Engineer: The target is an aminopyrimidine aminohydrolase from Pseudomonadota: MTTRSDWNAWAASRESARITDWLREISEPDWSATVNHPLFDALAEGRLVGGDFAAYMVQDYGFVDPFTALIGHAIGHAPSMADRVVLGQFMGMLTSDENSTFQRTFDAFEVPASLREAPDYLPQTLAFRELLHDTGQGGDYAEILTVLVVTEWVYLEWALRVTRVDGLHPLMGEWIDLHDNPAFQEFVAWLRQRLDEEAAALDDTAFARMAERFRDTVAKERAFHDAVQPR

The starting binder is a nanobody: QVQLVESGGGLVQAGGSLRLSCTASGRTSSLNYVAWFRQAPGKEREFLATVEWDDGSTYYMDSVKGRFTISRDKGKNTVYLQMDSLKPEDTAVYYCTAAKFRFSAEYYWGQGTQVTVSS

The predicted pose of the binder on its target:
Amino acid sequence: MTTRSDWNAWAASRESARITDWLREISEPDWSATVNHPLFDALAEGRLVGGDFAAYMVQDYGFVDPFTALIGHAIGHAPSMADRVVLGQFMGMLTSDENSTFQRTFDAFEVPASLREAPDYLPQTLAFRELLHDTGQGGDYAEILTVLVVTEWVYLEWALRVTRVDGLHPLMGEWIDLHDNPAFQEFVAWLRQRLDEEAAALDDTAFARMAERFRDTVAKERAFHDAVQPR
Amino acid sequence: QVQLVESGGGLVQAGGSLRLSCTASGRTSSLNYVAWFRQAPGKEREFLATVEWDDGSTYYMDSVKGRFTISRDKGKNTVYLQMDSLKPEDTAVYYCTAAKFRFSAEYYWGQGTQVTVSS
Repeated sequence: MTTRSDWNAWAASRESARITDWLREISEPDWSATVNHPLFDALAEGRLVGGDFAAYMVQDYGFVDPFTALIGHAIGHAPSMADRVVLGQFMGMLTSDENSTFQRTFDAFEVPASLREAPDYLPQTLAFRELLHDTGQGGDYAEILTVLVVTEWVYLEWALRVTRVDGLHPLMGEWIDLHDNPAFQEFVAWLRQRLDEEAAALDDTAFARMAERFRDTVAKERAFHDAVQPR
Repeated sequence: QVQLVESGGGLVQAGGSLRLSCTASGRTSSLNYVAWFRQAPGKEREFLATVEWDDGSTYYMDSVKGRFTISRDKGKNTVYLQMDSLKPEDTAVYYCTAAKFRFSAEYYWGQGTQVTVSS
């Protein structure tokens, strides 16, 4: 049984089958555990208090540099200018609005300069940083899209799911706003459709590698959020 | 100040067609991102199609590709969504949105227009 044959069998019993829906399903229960993670409910309900939100954001900021580099690799390896337009516009948001949200959060919660410059990354943070770096260095567009689909789709789904309390801290609200807005919805929809298209053209070895990377990225998302969750 | 007004919604039988219009007024000169979304009752808002105002480039979700066509008329400050081969599943409120570019801080939304596709 090949990974391709597993996909074909799954798709055959369905009227409208997408490779990214299958990739999500084979990543259960880690997928649902991440999207439904209680950290995100605590965020939206204002229960991430004291330094807990700041601690989460310090760890998550550890992904921004390697993730930004990964987007640069995606732009460089994209098959068309059409793909580069979308990815380039997303890069603009990462390096402006999103980066600004982190910096203003660090200021508002008085994160020391030493932690901003040299954070004490958790093992799970380091593992995810390594995944981002290695995927970019591999230079394979389908592999890069695979990681992007996981990271952005998981964030879209939890952000759409949560319900904010009245009077939520503006920066906590802004973090949710970055991930539930129309442009981000379009971007995730575009990423999924582009991966569906690229995956259909992969040979069986590359298809199996893509599926393994998707599952590994989901598992690392879960492991990160489990590790950063306040006790 | 920008206003978007959708029109052209209504009741249509399955297999039929409708053409939605979204007309912009006000300070529209810098808006380059234009898109159509829809929202069925009890469901999340769904992106359908976009057009780049300046060069006319389009992008469609597979669920509507081949059935829906987005276009623009610069002279009328209007974006259209031609919807053919309509299905009951297409029943929703349809919204147009516009912004300076993707990921802009400020989006303008129309009021929405109801499309109902009967079997």

How does it sit?

Analyst: Against a mostly helical patch. Numbering each chain sequentially, the binder's Tyr33 and Arg102 meet the target's Glu186, its Phe103 lies by Phe90, Met93 and Phe187, and its Tyr59 rests on Trp190. The binder's framework also touches Pro182 and Gln193. All structures and effects here are computed, not measured, with each effect resting on a predicted interface's rating.

Engineer: The binder's Tyr107, in CDR3, packs against the target's Ala183. Is predicted binding better after Y107M, or not?

Analyst: Not. It's far worse, and the model finds no reliable placement for the binder. Flexible methionine probably can't replace the ring's flat packing surface.

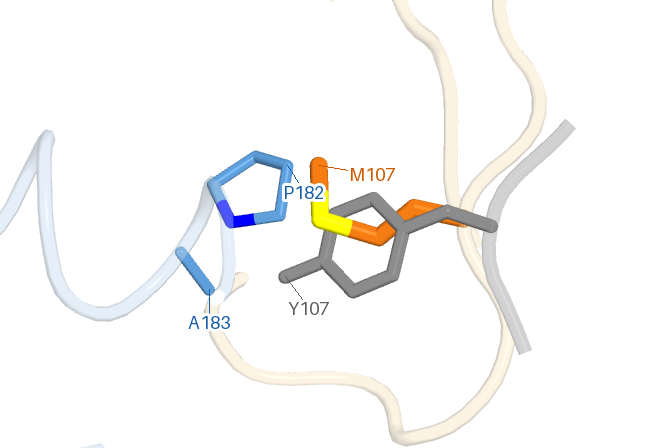
Y107M near the target's Pro182 and Ala183, with the old side chain gray, the new one orange and target residues blue. The close-ups each come from a single predicted structure, whose polar contacts are dashed; the discussion ignores those that don't recur across predictions.

Engineer: Next is T50A+E52A+Y59N+F103L. In CDR2, Thr50 grazes the target's Glu186, Glu52 grazes Val85 and Gln89, and Tyr59 contacts Trp190 and Gln193. CDR3's Phe103 touches Gln89, Phe90, Met93, Ala183 and Phe187. Would this variant be expected to outcompete the current lead?

Analyst: No, plausibly it would lose badly. No convincing complex emerges. Removing both aromatic rings may be costly, but this trial can't apportion blame.

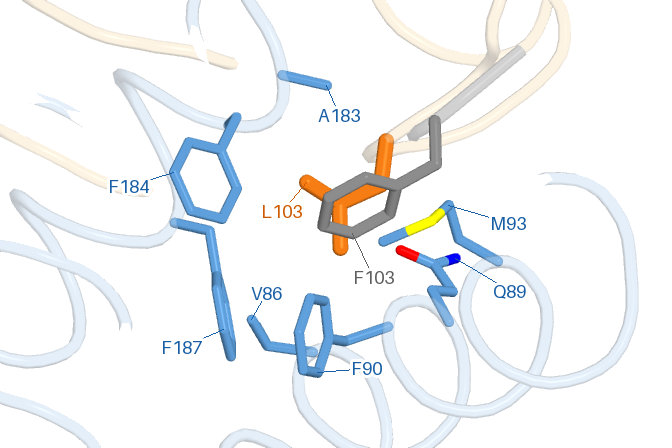
F103L, overlaid on the earlier design's pose, near the target's Phe90, Met93 and Phe187.

Engineer: Tyr59 packs on the target's Trp190 and hydrogen-bonds to Gln193. What's your verdict on Y59Q alone: a predicted help, hindrance or neither?

Analyst: A large hindrance, leaving the pose uncertain. Glutamine can hydrogen-bond, but it presumably lacks the reach and aromatic face needed beside Trp190.

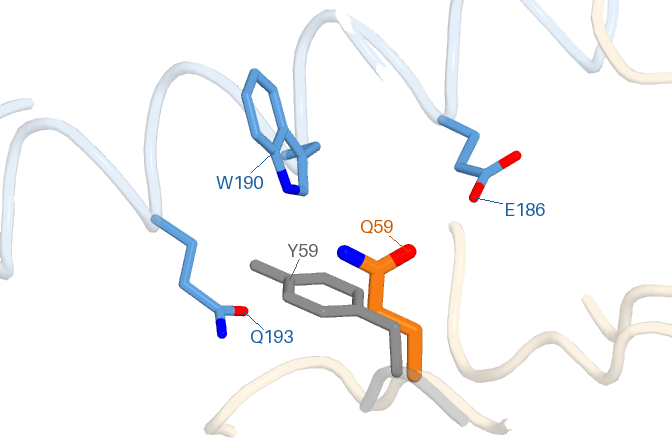
Y59Q with the target's Glu186, Trp190 and Gln193.

Engineer: Ser29, in CDR1, has no consistent target contact. Is the modelled interaction likely to be reinforced by S29D?

Analyst: Yes, greatly, and this becomes the current lead. Asp29 stays off the target too, while the binder's Arg45 gains packing on Pro182. The contacts don't explain so large a gain.

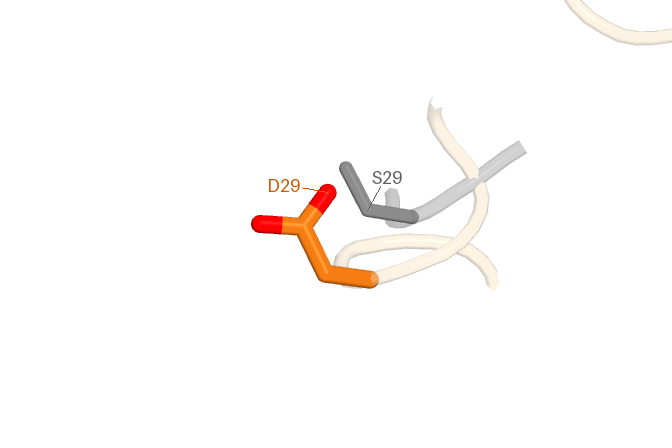
S29D, with no target residue close enough to draw.

Engineer: Ser57, in CDR2, also lacks a steady contact. If S57F went in, would the predicted complex be more or less stable?

Analyst: More stable, so it's carried forward. Phe57 reaches the target's Ala82 and Val86, probably helping by covering nonpolar surface. The binder's Phe37, Phe47 and Thr50 gain packing, while Arg45 leaves Pro182 and Arg102 leaves Val86.

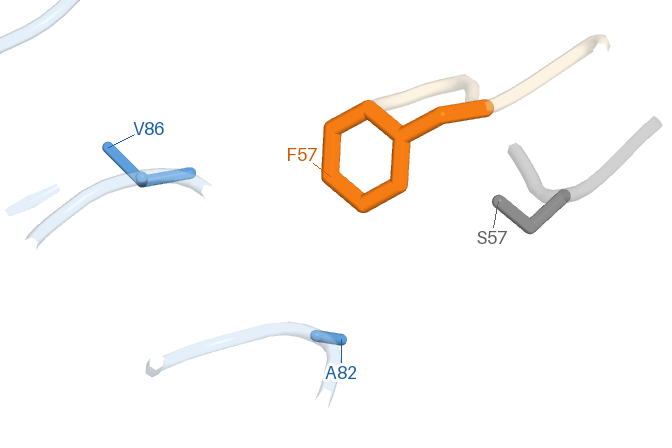
S57F beside the target's Ala82 and Val86.

Engineer: Tyr107 now lies against the target's Asn181, Pro182 and Ala183. Is computed binding better after Y107H, or not?

Analyst: Not. It's worse. His107 only brushes Ala183, and other packing is lost, though the binder's Lys65 gains a salt bridge to Glu197. Like methionine, the smaller ring seems unable to cover what tyrosine does.

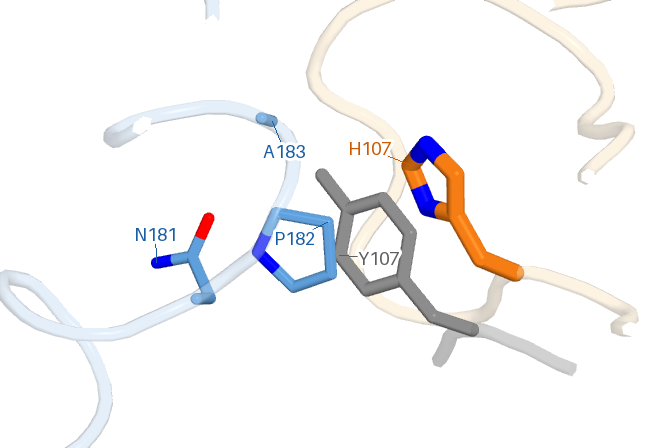
Y107H with the target's Asn181, Pro182 and Ala183.

Engineer: CDR3's Arg102 hydrogen-bonds to the target's Gln89, and both packs and forms a salt bridge with Glu186. Would R102S be predicted to outcompete the current lead?

Analyst: No, plausibly it would lose by a wide margin. The model can't settle on a pose. Serine is uncharged and probably too short for either partner.

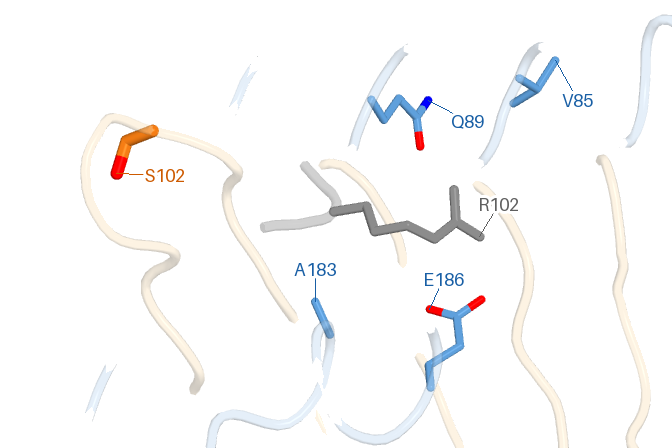
R102S, superimposed on the earlier design's pose, near the target's Gln89 and Glu186.

Engineer: Thr50 now packs against the target's Glu186. Is T50L a help, a hindrance or neither for predicted binding?

Analyst: A serious hindrance. Leu50 still touches Glu186, but the binder's Glu52 loses a hydrogen bond to Gln89, and Phe57 comes off Ala82 and Val86. The extra bulk may displace CDR2.

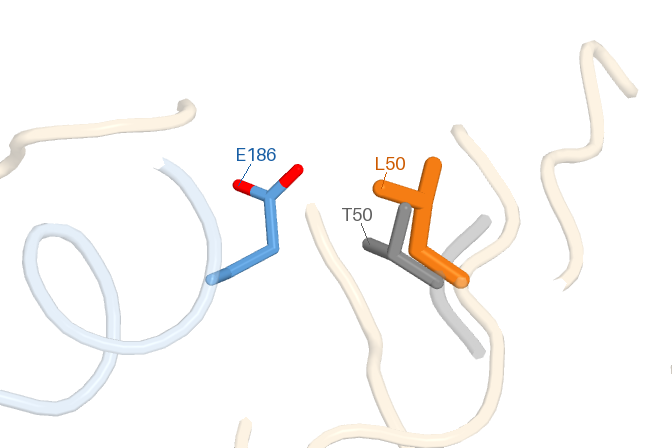
T50L beside the target's Glu186.

Engineer: In the current lead, Glu52 makes that hydrogen bond to the target's Gln89. Is the computed interaction likely to be reinforced by E52L?

Analyst: Yes, likely reinforced, and the substitution stays. Leu52 merely skims Val85 and Gln89, and Arg102 loses its packing on Glu186, so the contacts don't account for it. Perhaps shedding a negative charge suits this partly nonpolar, partly acidic site.

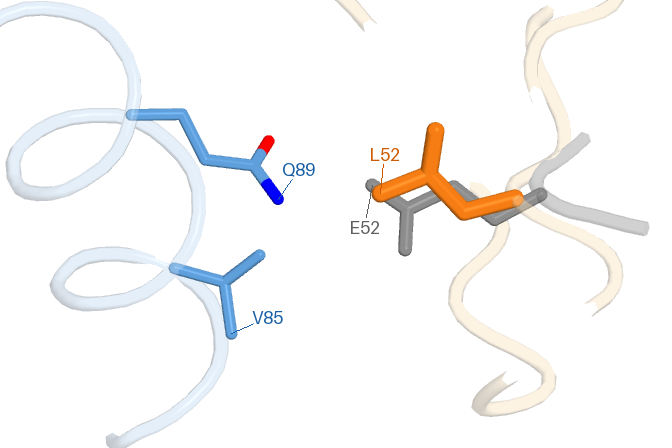
E52L with the target's Val85 and Gln89.

Engineer: Thr50 rests on the target's Glu186, while Trp53 in CDR2 and Phe101 and Ala105 in CDR3 make no lasting contact. With T50V+W53S+F101R+A105S, would the modelled complex be more or less stable?

Analyst: More stable, and the whole set joins the current lead. Val50 keeps the packing, Arg101 forms a salt bridge with the target's Asp97, and Tyr107 gains a hydrogen bond to Asn181. Neither new serine engages the target. The charge pair may help, but no substitution is isolated.

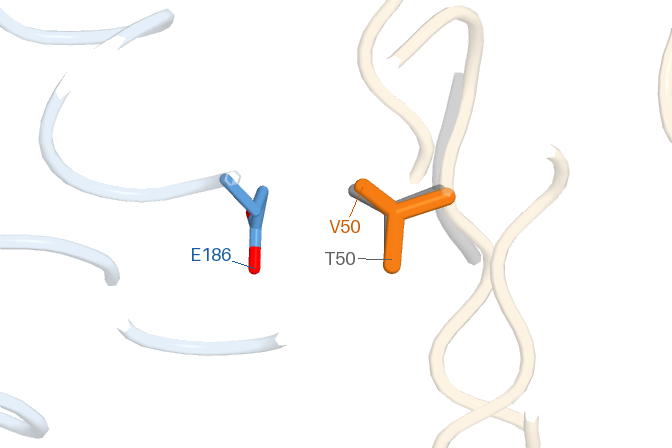
T50V beside the target's Glu186.

Engineer: Val50 now sits against the target's Glu186. Is predicted binding better after V50Y, or not?

Analyst: Not. It's much worse. Tyr50 still touches Glu186, but the binder's Tyr33 loses its hydrogen bond there and Phe57 leaves Val86. As with leucine, a larger side chain seems to disturb its neighbours.

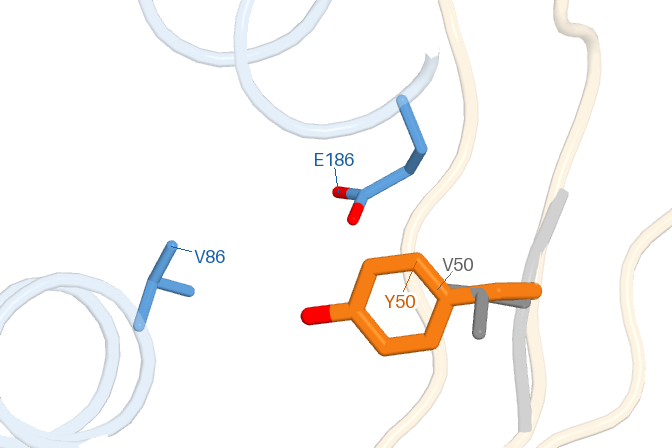
V50Y with the target's Val86 and Glu186.

Engineer: Thr97, at the base of CDR3, packs on the target's Pro182. Would T97Y be expected to outcompete the current lead?

Analyst: No, plausibly it would fall far behind. Tyr97 keeps that contact, but the binder's Tyr33 leaves Ala183, Val50 leaves Glu186, and Tyr107 loses its hydrogen bond to Asn181. The ring probably wedges the surfaces apart.

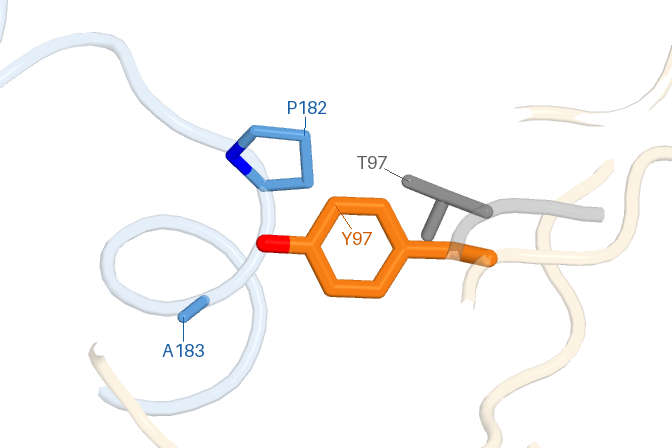
T97Y near the target's Pro182 and Ala183.

Engineer: Phe103 nestles among the target's Gln89, Phe90, Met93, Ala183 and Phe187. What's the predicted verdict on F103I: help, hindrance or neither?

Analyst: A hindrance. Ile103 retains only Met93, and Tyr107's hydrogen bond to Asn181 goes. The binder's Glu44 moves away from the like-charged Glu157, without rescuing it. Being hydrophobic seems insufficient; the pocket appears to need the ring's size and shape.

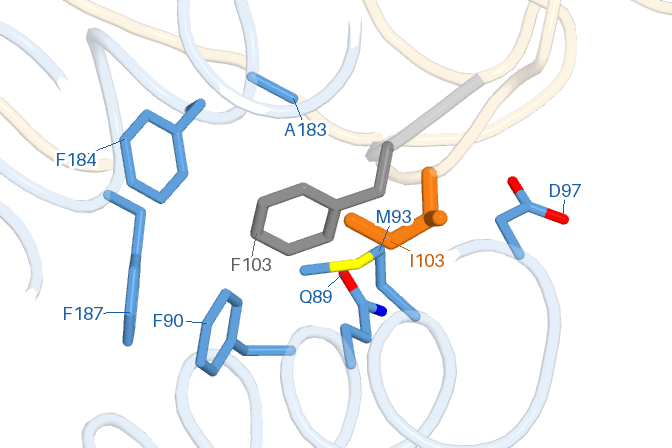
F103I with the target's Phe90, Met93, Ala183 and Phe187.

Engineer: Arg102 still hydrogen-bonds to the target's Gln89 and pairs with Glu186. Is the modelled interaction likely to be reinforced by R102E?

Analyst: No, likely undermined. Glu102 packs on Gln89, and the binder's Asp62 gains a hydrogen bond to Gln193, but the salt bridge gives way to probable repulsion from Glu186.

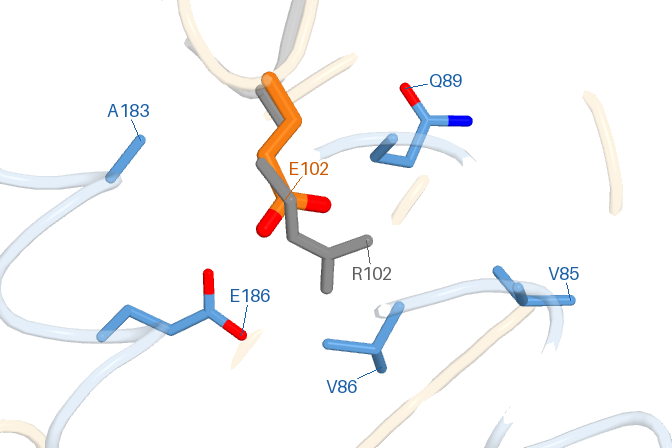
R102E near the target's Gln89 and Glu186.

Engineer: If R102D replaced that same arginine, with its links to Gln89 and Glu186, would the predicted complex be more or less stable?

Analyst: Far less stable, with no dependable pose. Short aspartate and serine both suffer large losses, while longer glutamate still reaches Gln89, suggesting that length matters alongside charge.

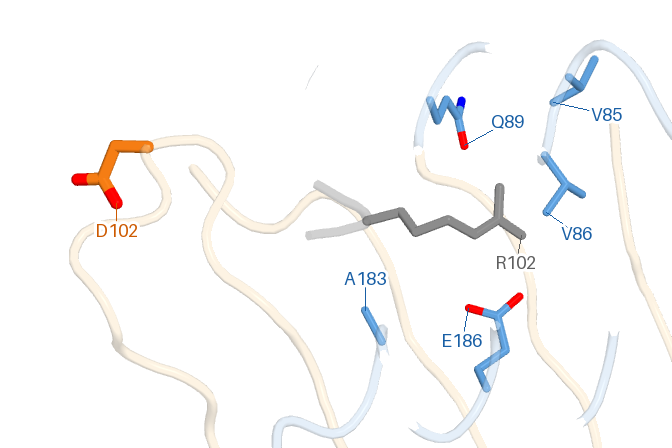
R102D, laid over the earlier design's pose, near the target's Gln89 and Glu186.

Engineer: Consider Y33L+V50Y+R101K+Y107T. CDR1's Tyr33 touches the target's Ala183 and hydrogen-bonds to Glu186, Val50 packs on Glu186, Arg101 pairs with Asp97, and Tyr107 spans Asn181 to Ala183. Is computed binding better afterwards, or not?

Analyst: Not. It's far worse, and the binder's placement is unresolved. V50Y is damaging alone and could be enough, so the other substitutions can't be judged separately.

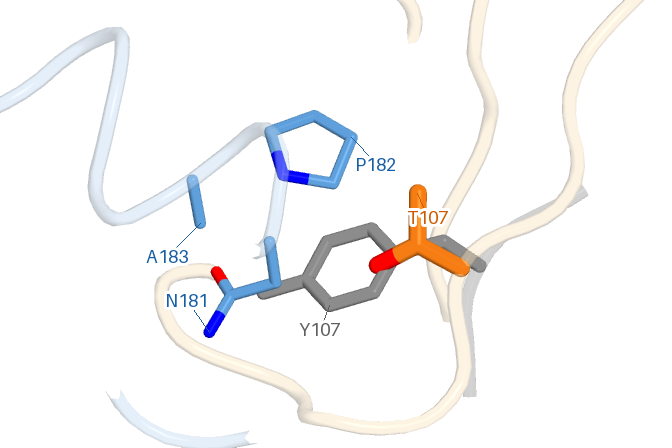
Y107T with the target's Asn181, Pro182 and Ala183.

Engineer: Which design comes out best overall?

Analyst: The one carrying S29D+T50V+E52L+W53S+S57F+F101R+A105S, predicted to bind far better than the start, with a confidently modelled interface: QVQLVESGGGLVQAGGSLRLSCTASGRTDSLNYVAWFRQAPGKEREFLAVVLSDDGFTYYMDSVKGRFTISRDKGKNTVYLQMDSLKPEDTAVYYCTAAKRRFSSEYYWGQGTQVTVSS

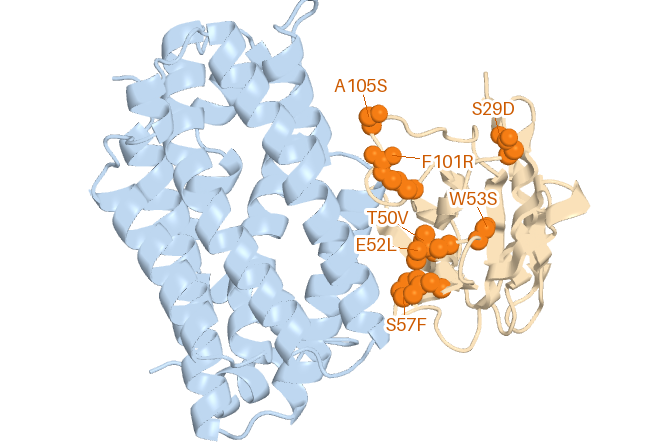
The whole final complex, with the target pale blue, the binder pale orange and side chains that differ from the start as orange spheres.

Engineer: So what does this target want from a binder?

Analyst: The predictions favor aromatic rings over its exposed patches: the binder's Phe103 among Phe90, Met93 and Phe187, Tyr107 along Asn181 to Ala183, Tyr59 on Trp190, and Phe57 across Ala82, Val85 and Val86. They also favor a long, positive side chain at binder position 102, linking Gln89 and Glu186.

The binder's Tyr33 hydrogen-bonds to Glu186, Arg101 pairs with Asp97, and the framework contacts Pro182 and Gln193, though none of these is tested alone. Asp29 and Leu52 are favored for reasons the contacts leave unclear.

Binder positions 50 and 97 appear to need compact side chains: threonine or valine at 50, threonine at 97. The predictions argue against adding bulk there, shrinking the rings at 59, 103 and 107, or putting a short or acidic residue at 102, facing the target's Glu186.